The target is a DUF7683 domain-containing protein from Nocardia, possibly just one domain of it.

Target sequence: MRLVVTVFDNASAGLVEEVDVTAVGHESAAELLGVPFENLVYVQPLNSEQVSEISRRTGIALTVDTDKRSYFLEGQAEFPGETWPPVDADE

Starting nanobody (VHH), numbered sequentially along the chain: QVQLQESGGGLVQAGGSLRLSCKASGISVSSNMMTWYRQAPGKERELVALITIGGSTLTVDSVKGRFTISRDNVQNTVYLEMNNLKPEDTAVYYCNAWNYSTRENYWGQGTQVTVSS

The two are predicted to dock like this:
Amino acid sequence: MRLVVTVFDNASAGLVEEVDVTAVGHESAAELLGVPFENLVYVQPLNSEQVSEISRRTGIALTVDTDKRSYFLEGQAEFPGETWPPVDADE
Amino acid sequence: QVQLQESGGGLVQAGGSLRLSCKASGISVSSNMMTWYRQAPGKERELVALITIGGSTLTVDSVKGRFTISRDNVQNTVYLEMNNLKPEDTAVYYCNAWNYSTRENYWGQGTQVTVSS
């Protein structure tokens, strides 16, 4: 499972950035978010402190502007053709 | 066809409460990130609250403790419970869905909320 930070613009609701942060480590991410490992398969909202800490732990630059942007940690499939995130098939 | 239909807006006195509904068709509210936005006349649209696929919620500070987002997967509907309403909450409220598979936003037509002092 890859870990990705997704960034949305609050005014447009548009996805403006995706950053691979798998290097943060799955156990480390679960601890930082305060969720069980199995919940990393679901999209989790991030506050400014959590974004900054992911940036610090990975060395990847992540600009924090929570007035204008929303940040989420997503689990993504490692294999081509997999559906992700896990959701009910409703269509 | 994806449709989002807001309802529950209206005129209310300051300190009052409203419950907005966003009924979805063509998508499942459990398979999308569902967000309420609002836009007052002459202002930019702003985020109010959202609920992720996993059920985690985000609510902006200006309405935290007053507004609550929730969803009902059986009714395929998202709600915004608005309490202790203030005149600055006056706006058109829009429901939005972000679909992770199609990577598209879907918008409702909006519902007017007017809070009188």

All structures and binding outcomes here were computed, not measured.

## Trial 1: V29I+N105Q

With V29I+N105Q, the modelled interface deteriorated. In CDR3, N105 had packed against target A13 and hydrogen-bonded to its backbone; the longer glutamine kept only the packing. Framework R45 also lost its backbone hydrogen bond to target A11. Position 29 in CDR1 made no lasting contact either way, and the two mutations' effects could not be separated.

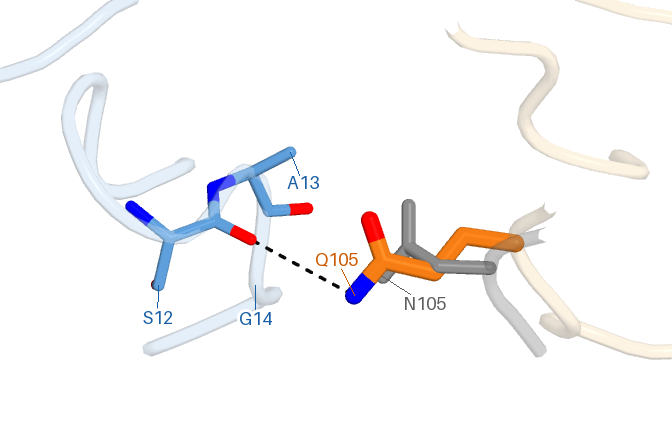
N105Q beside target S12, A13 and G14, with the old side chain gray, the new one orange and target residues blue. In every panel, a dashed line is a polar contact in that particular model; the text goes by what most predictions agree on, which may be fewer bonds.

## Trial 2: S30R

S30R improved the modelled interface. Serine at this CDR1 position had no stable contact, whereas arginine packed against target V87 and hydrogen-bonded to the backbone of D88. Its length probably let it reach this acidic tail of the target. Framework E44 also gained packing on target A11, and this design became the parent.

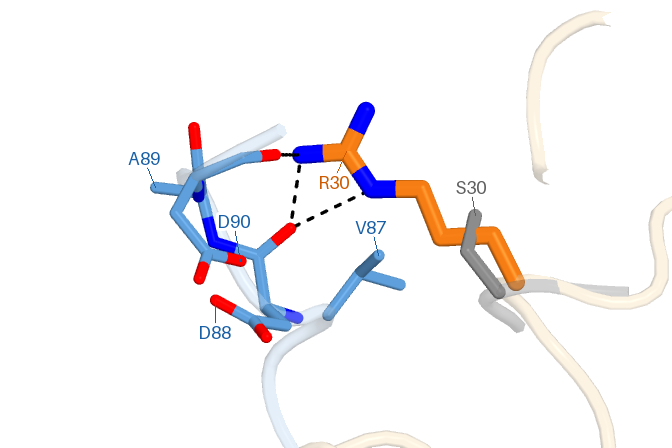
S30R with target V87, D88, A89 and D90.

## Trial 3: N105Q

On its own, N105Q made the modelled interface deteriorate. Glutamine still lay against target A13, but its hydrogen bond moved from that residue's backbone to S12's. Binder E44, L47 and T52 lost their packing on target A11, N10 and F72, respectively. The extra methylene may have nudged this parent out of register.

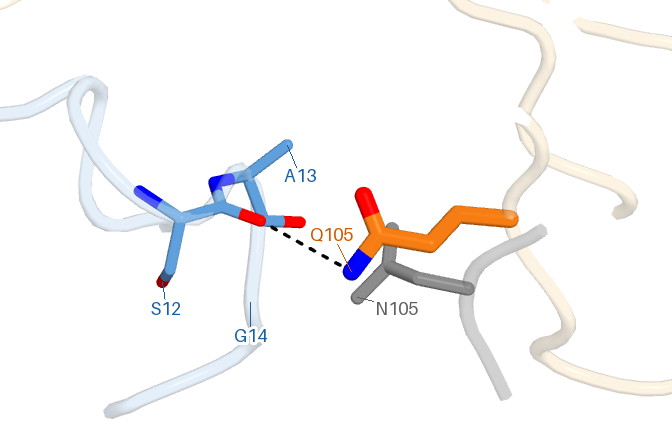
N105Q next to target S12, A13 and G14.

## Trial 4: T57Y

After T57Y, the modelled interface deteriorated sharply. Both threonine and tyrosine at this CDR2 position only grazed target P45, and binder E44 lost its contact with target A11. These small changes do not explain so large a drop.

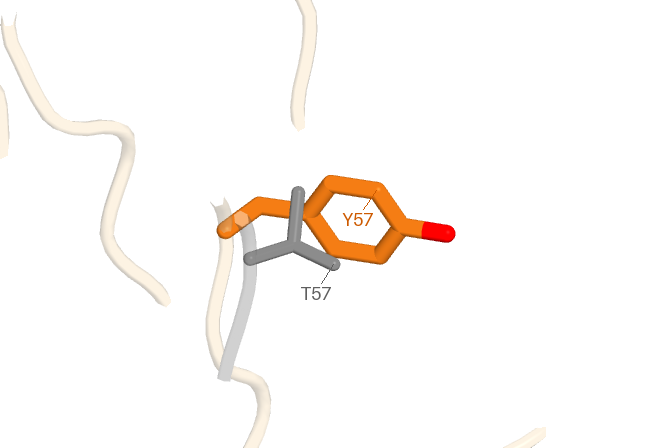
T57Y, with no target residue close enough to draw.

## Trial 5: R103H

R103H brought a large deterioration of the modelled interface. R103 in CDR3 had formed a salt bridge with E18, on a target strand; with histidine, the complex could not be placed reliably. Histidine is shorter and mostly neutral, so it probably could not replace that charge pair.

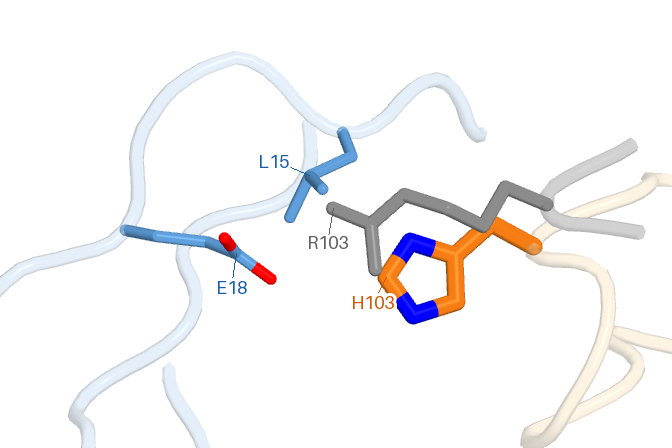
R103H near target L15 and E18.

## Trial 6: R103Y

The modelled interface also deteriorated severely with R103Y. The salt bridge to target E18 gave way to an uncertain binding arrangement. Tyrosine can donate a hydrogen bond but carries no positive charge, which again pointed to charge as the missing property.

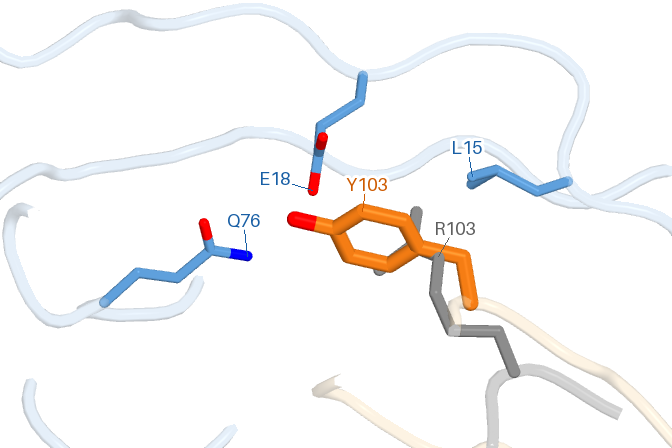
R103Y with target L15, E18 and Q76.

## Trial 7: R30S+W98Y

Under R30S+W98Y, the modelled interface deteriorated greatly. Returning to serine removed the contacts with target V87 and D88. In CDR3, W98 had covered both target F8 and L15, but the smaller tyrosine reached only F8. Binder E44 and T52 lost packing too. The reversion undid a known gain, so the loss cannot be assigned to W98Y alone.

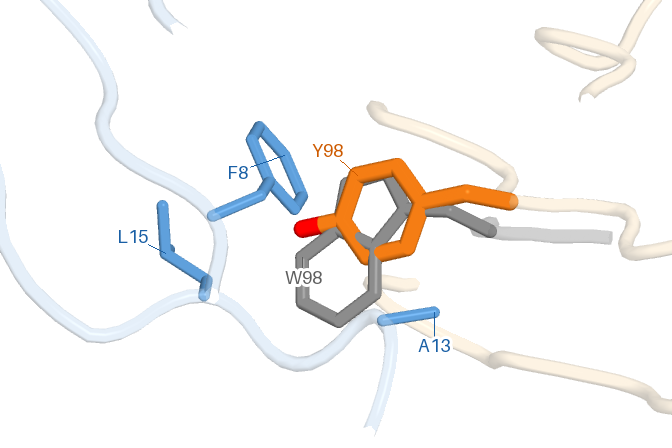
W98Y beside target F8, A13 and L15.

## Trial 8: W98L+R103Y

W98L+R103Y caused the modelled interface to deteriorate markedly. Leucine kept target F8 but lost L15. Y103 now packed on both and hydrogen-bonded to target E18 and E74, while binder Y100 and W107 gained packing on target F8 and S12. However, the salt bridge was gone, as were binder M33's contact with target F8 and the E44 and R45 contacts with target A11. The new contacts apparently could not compensate.

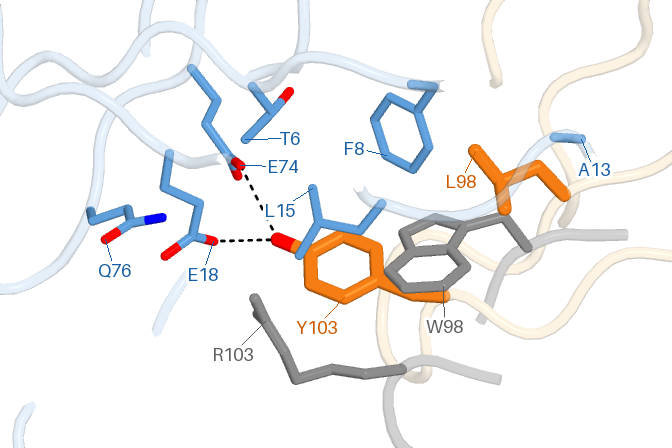
W98L+R103Y among target T6, F8, A13, L15, E18, E74 and Q76.

## Trial 9: T52D

T52D led to a steep deterioration of the modelled interface. T52 in CDR2 had hydrogen-bonded to the backbone of target V43 and packed against V43 and F72. With aspartate, no dependable binding geometry emerged. A likely reason is that it put a charge against a hydrophobic patch while removing threonine's methyl and hydroxyl groups.

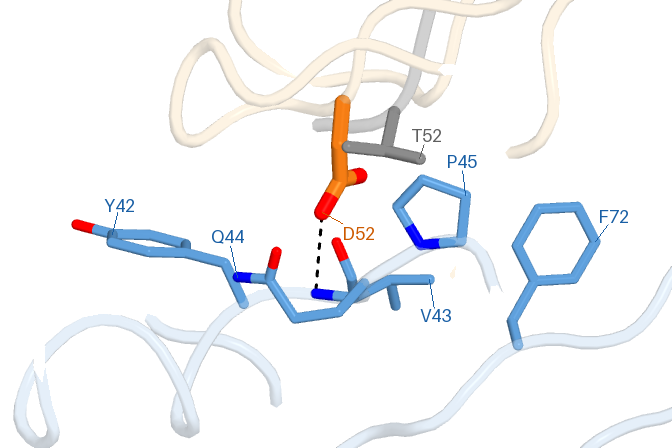
T52D with target Y42, V43, Q44, P45 and F72.

## Trial 10: R30M+L50V

The modelled interface deteriorated with R30M+L50V. Methionine, long but lacking arginine's charge and hydrogen-bond donors, held neither target V87 nor D88. In CDR2, valine still touched target F72 as leucine had, while binder E44 and L47 lost their packing on target A11 and N10. Either mutation could have contributed.

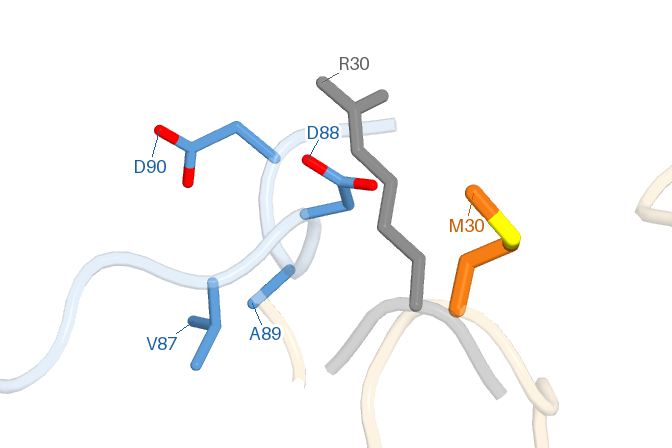
R30M near target V87, D88, A89 and D90.

## Trial 11: I53D+N105Q

With I53D+N105Q, the modelled interface improved. I53 in CDR2 had packed on target V43 and P85; aspartate packed on Y42 and V43 and added a hydrogen bond to the V43 backbone. Q105 kept both of asparagine's interactions with target A13, although binder Y100 lost contact with target P85.

Since N105Q alone had hurt this same parent, I53D probably drove the gain, perhaps by giving the target's backbone a polar partner. Both mutations were carried into the new parent.

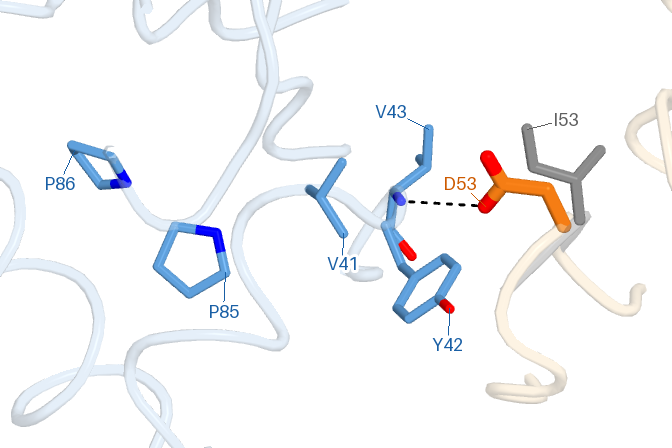
I53D beside target V41, Y42, V43, P85 and P86.

## Trial 12: L58M+Y100E

L58M+Y100E made the modelled interface deteriorate badly. L58 in CDR2 had rested on target P45, and Y100 in CDR3 on target V43 and E74; neither replacement held a contact. The nanobody shifted, with M33 leaving target F8, and Y37 and L47 leaving target N10. Replacing an aromatic ring with a negative charge near target E74 is a plausible cause, though L58M was not tested separately.

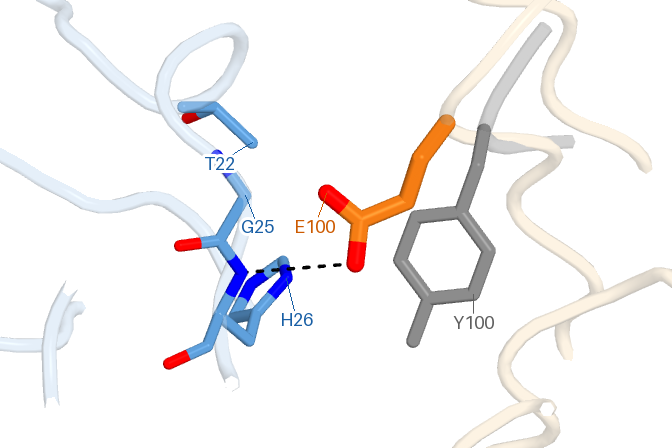
Y100E near target T22, G25 and H26, with the old binder laid onto the new pose.

## Trial 13: S31I

S31I improved the modelled interface and was kept in the parent. Neither serine nor isoleucine at this CDR1 position touched the target consistently, so the contacts offer no explanation. An indirect effect on loop shape is possible.

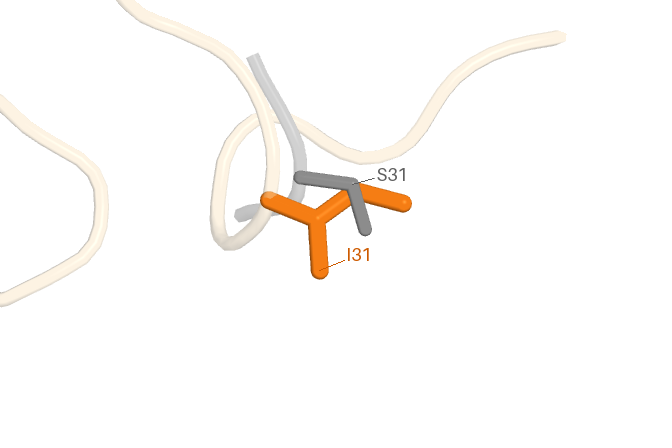
S31I, with no target residue near enough to show.

## Trial 14: T57Y+N99D

T57Y+N99D left the modelled interface essentially unchanged, and the parent was retained. Position 57 still only brushed target P45, and position 99 in CDR3 had no persistent contact before or after. Binder Q105 moved its backbone hydrogen bond from target A13 to S12. Why T57Y was tolerated here is unclear, since both N99D and the changed parent distinguished this from trial 4.

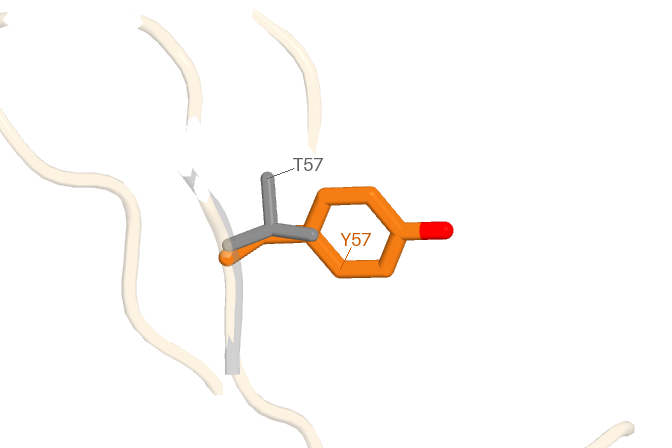
T57Y, with no target residue within drawing range.

## Trial 15: G54W+R103M

A large deterioration of the modelled interface followed G54W+R103M. G54 in CDR2 had made only slight contact with target Y42, and R103 had paired with target E18; the mutant had no reliable placement. Losing the charge fits the earlier R103 results, though a bulky tryptophan in place of glycine may also have strained CDR2.

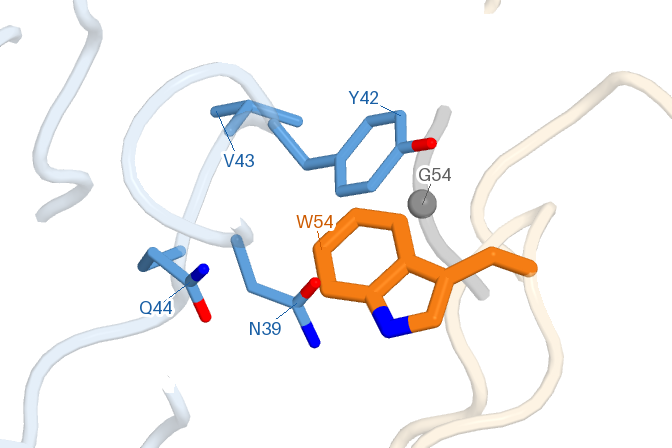
G54W with target N39, Y42, V43 and Q44.

## Trial 16: T57R

With T57R, the modelled interface deteriorated substantially. Arginine, like threonine, only skimmed target P45, yet the nanobody's position shifted. The local contacts do not show why.

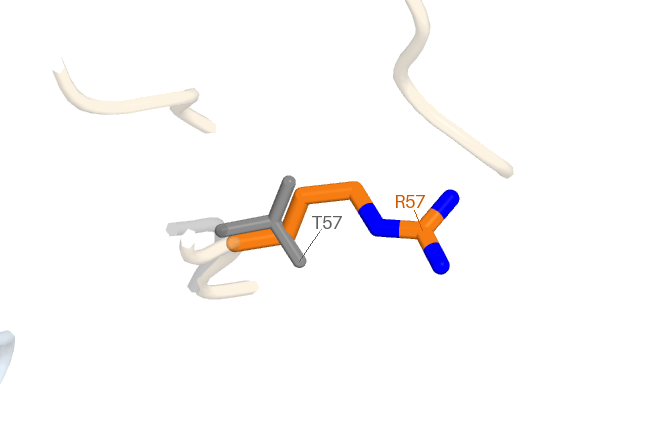
T57R, with no target residue close enough to include.

## The best design and what the target favors

The best design carried S30R+S31I+I53D+N105Q. Its modelled interface was greatly improved over the start and was predicted with confidence.

Final sequence: QVQLQESGGGLVQAGGSLRLSCKASGISVRINMMTWYRQAPGKERELVALITDGGSTLTVDSVKGRFTISRDNVQNTVYLEMNNLKPEDTAVYYCNAWNYSTREQYWGQGTQVTVSS

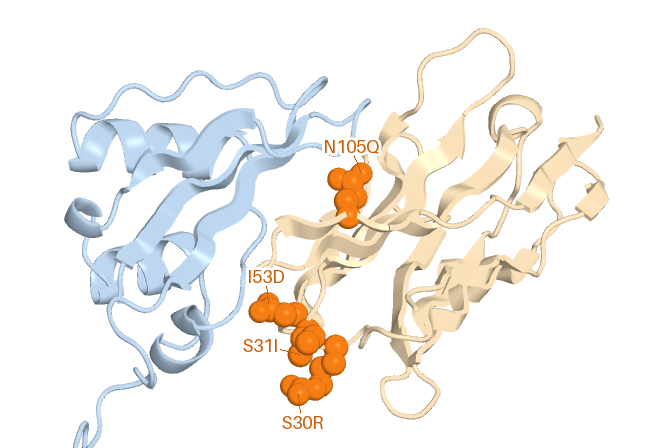
The whole final complex, with the target pale blue, the binder pale orange and side chains that differ from the start as orange spheres.

The predictions favored large hydrophobic side chains over the target's strand face: binder W98 on target F8 and L15, Y100 on V43 and E74, and M33 and L50 on F72. Beside these, they favored a positive charge at binder 103 to pair with target E18. Every variant lacking that arginine fared far worse.

Along target Y42 to P45, the preferred CDR2 had short polar residues, with T52 and D53 bonding to the target V43 backbone and S56 to Q44, while L58 covered P45. The target's N10 to A13 loop was held by binder Y37, E44, R45, L47 and W107, plus an amide at 105 whose best length depended on context. In CDR1, arginine at 30 and isoleucine at 31 both helped, although neither had a steady contact in the final model.

The predictions argued against an uncharged residue at binder 103, aspartate at 52, and tyrosine or arginine alone at 57. Less certainly, because those mutations came in pairs, they also disfavored shrinking W98 or making position 100 acidic.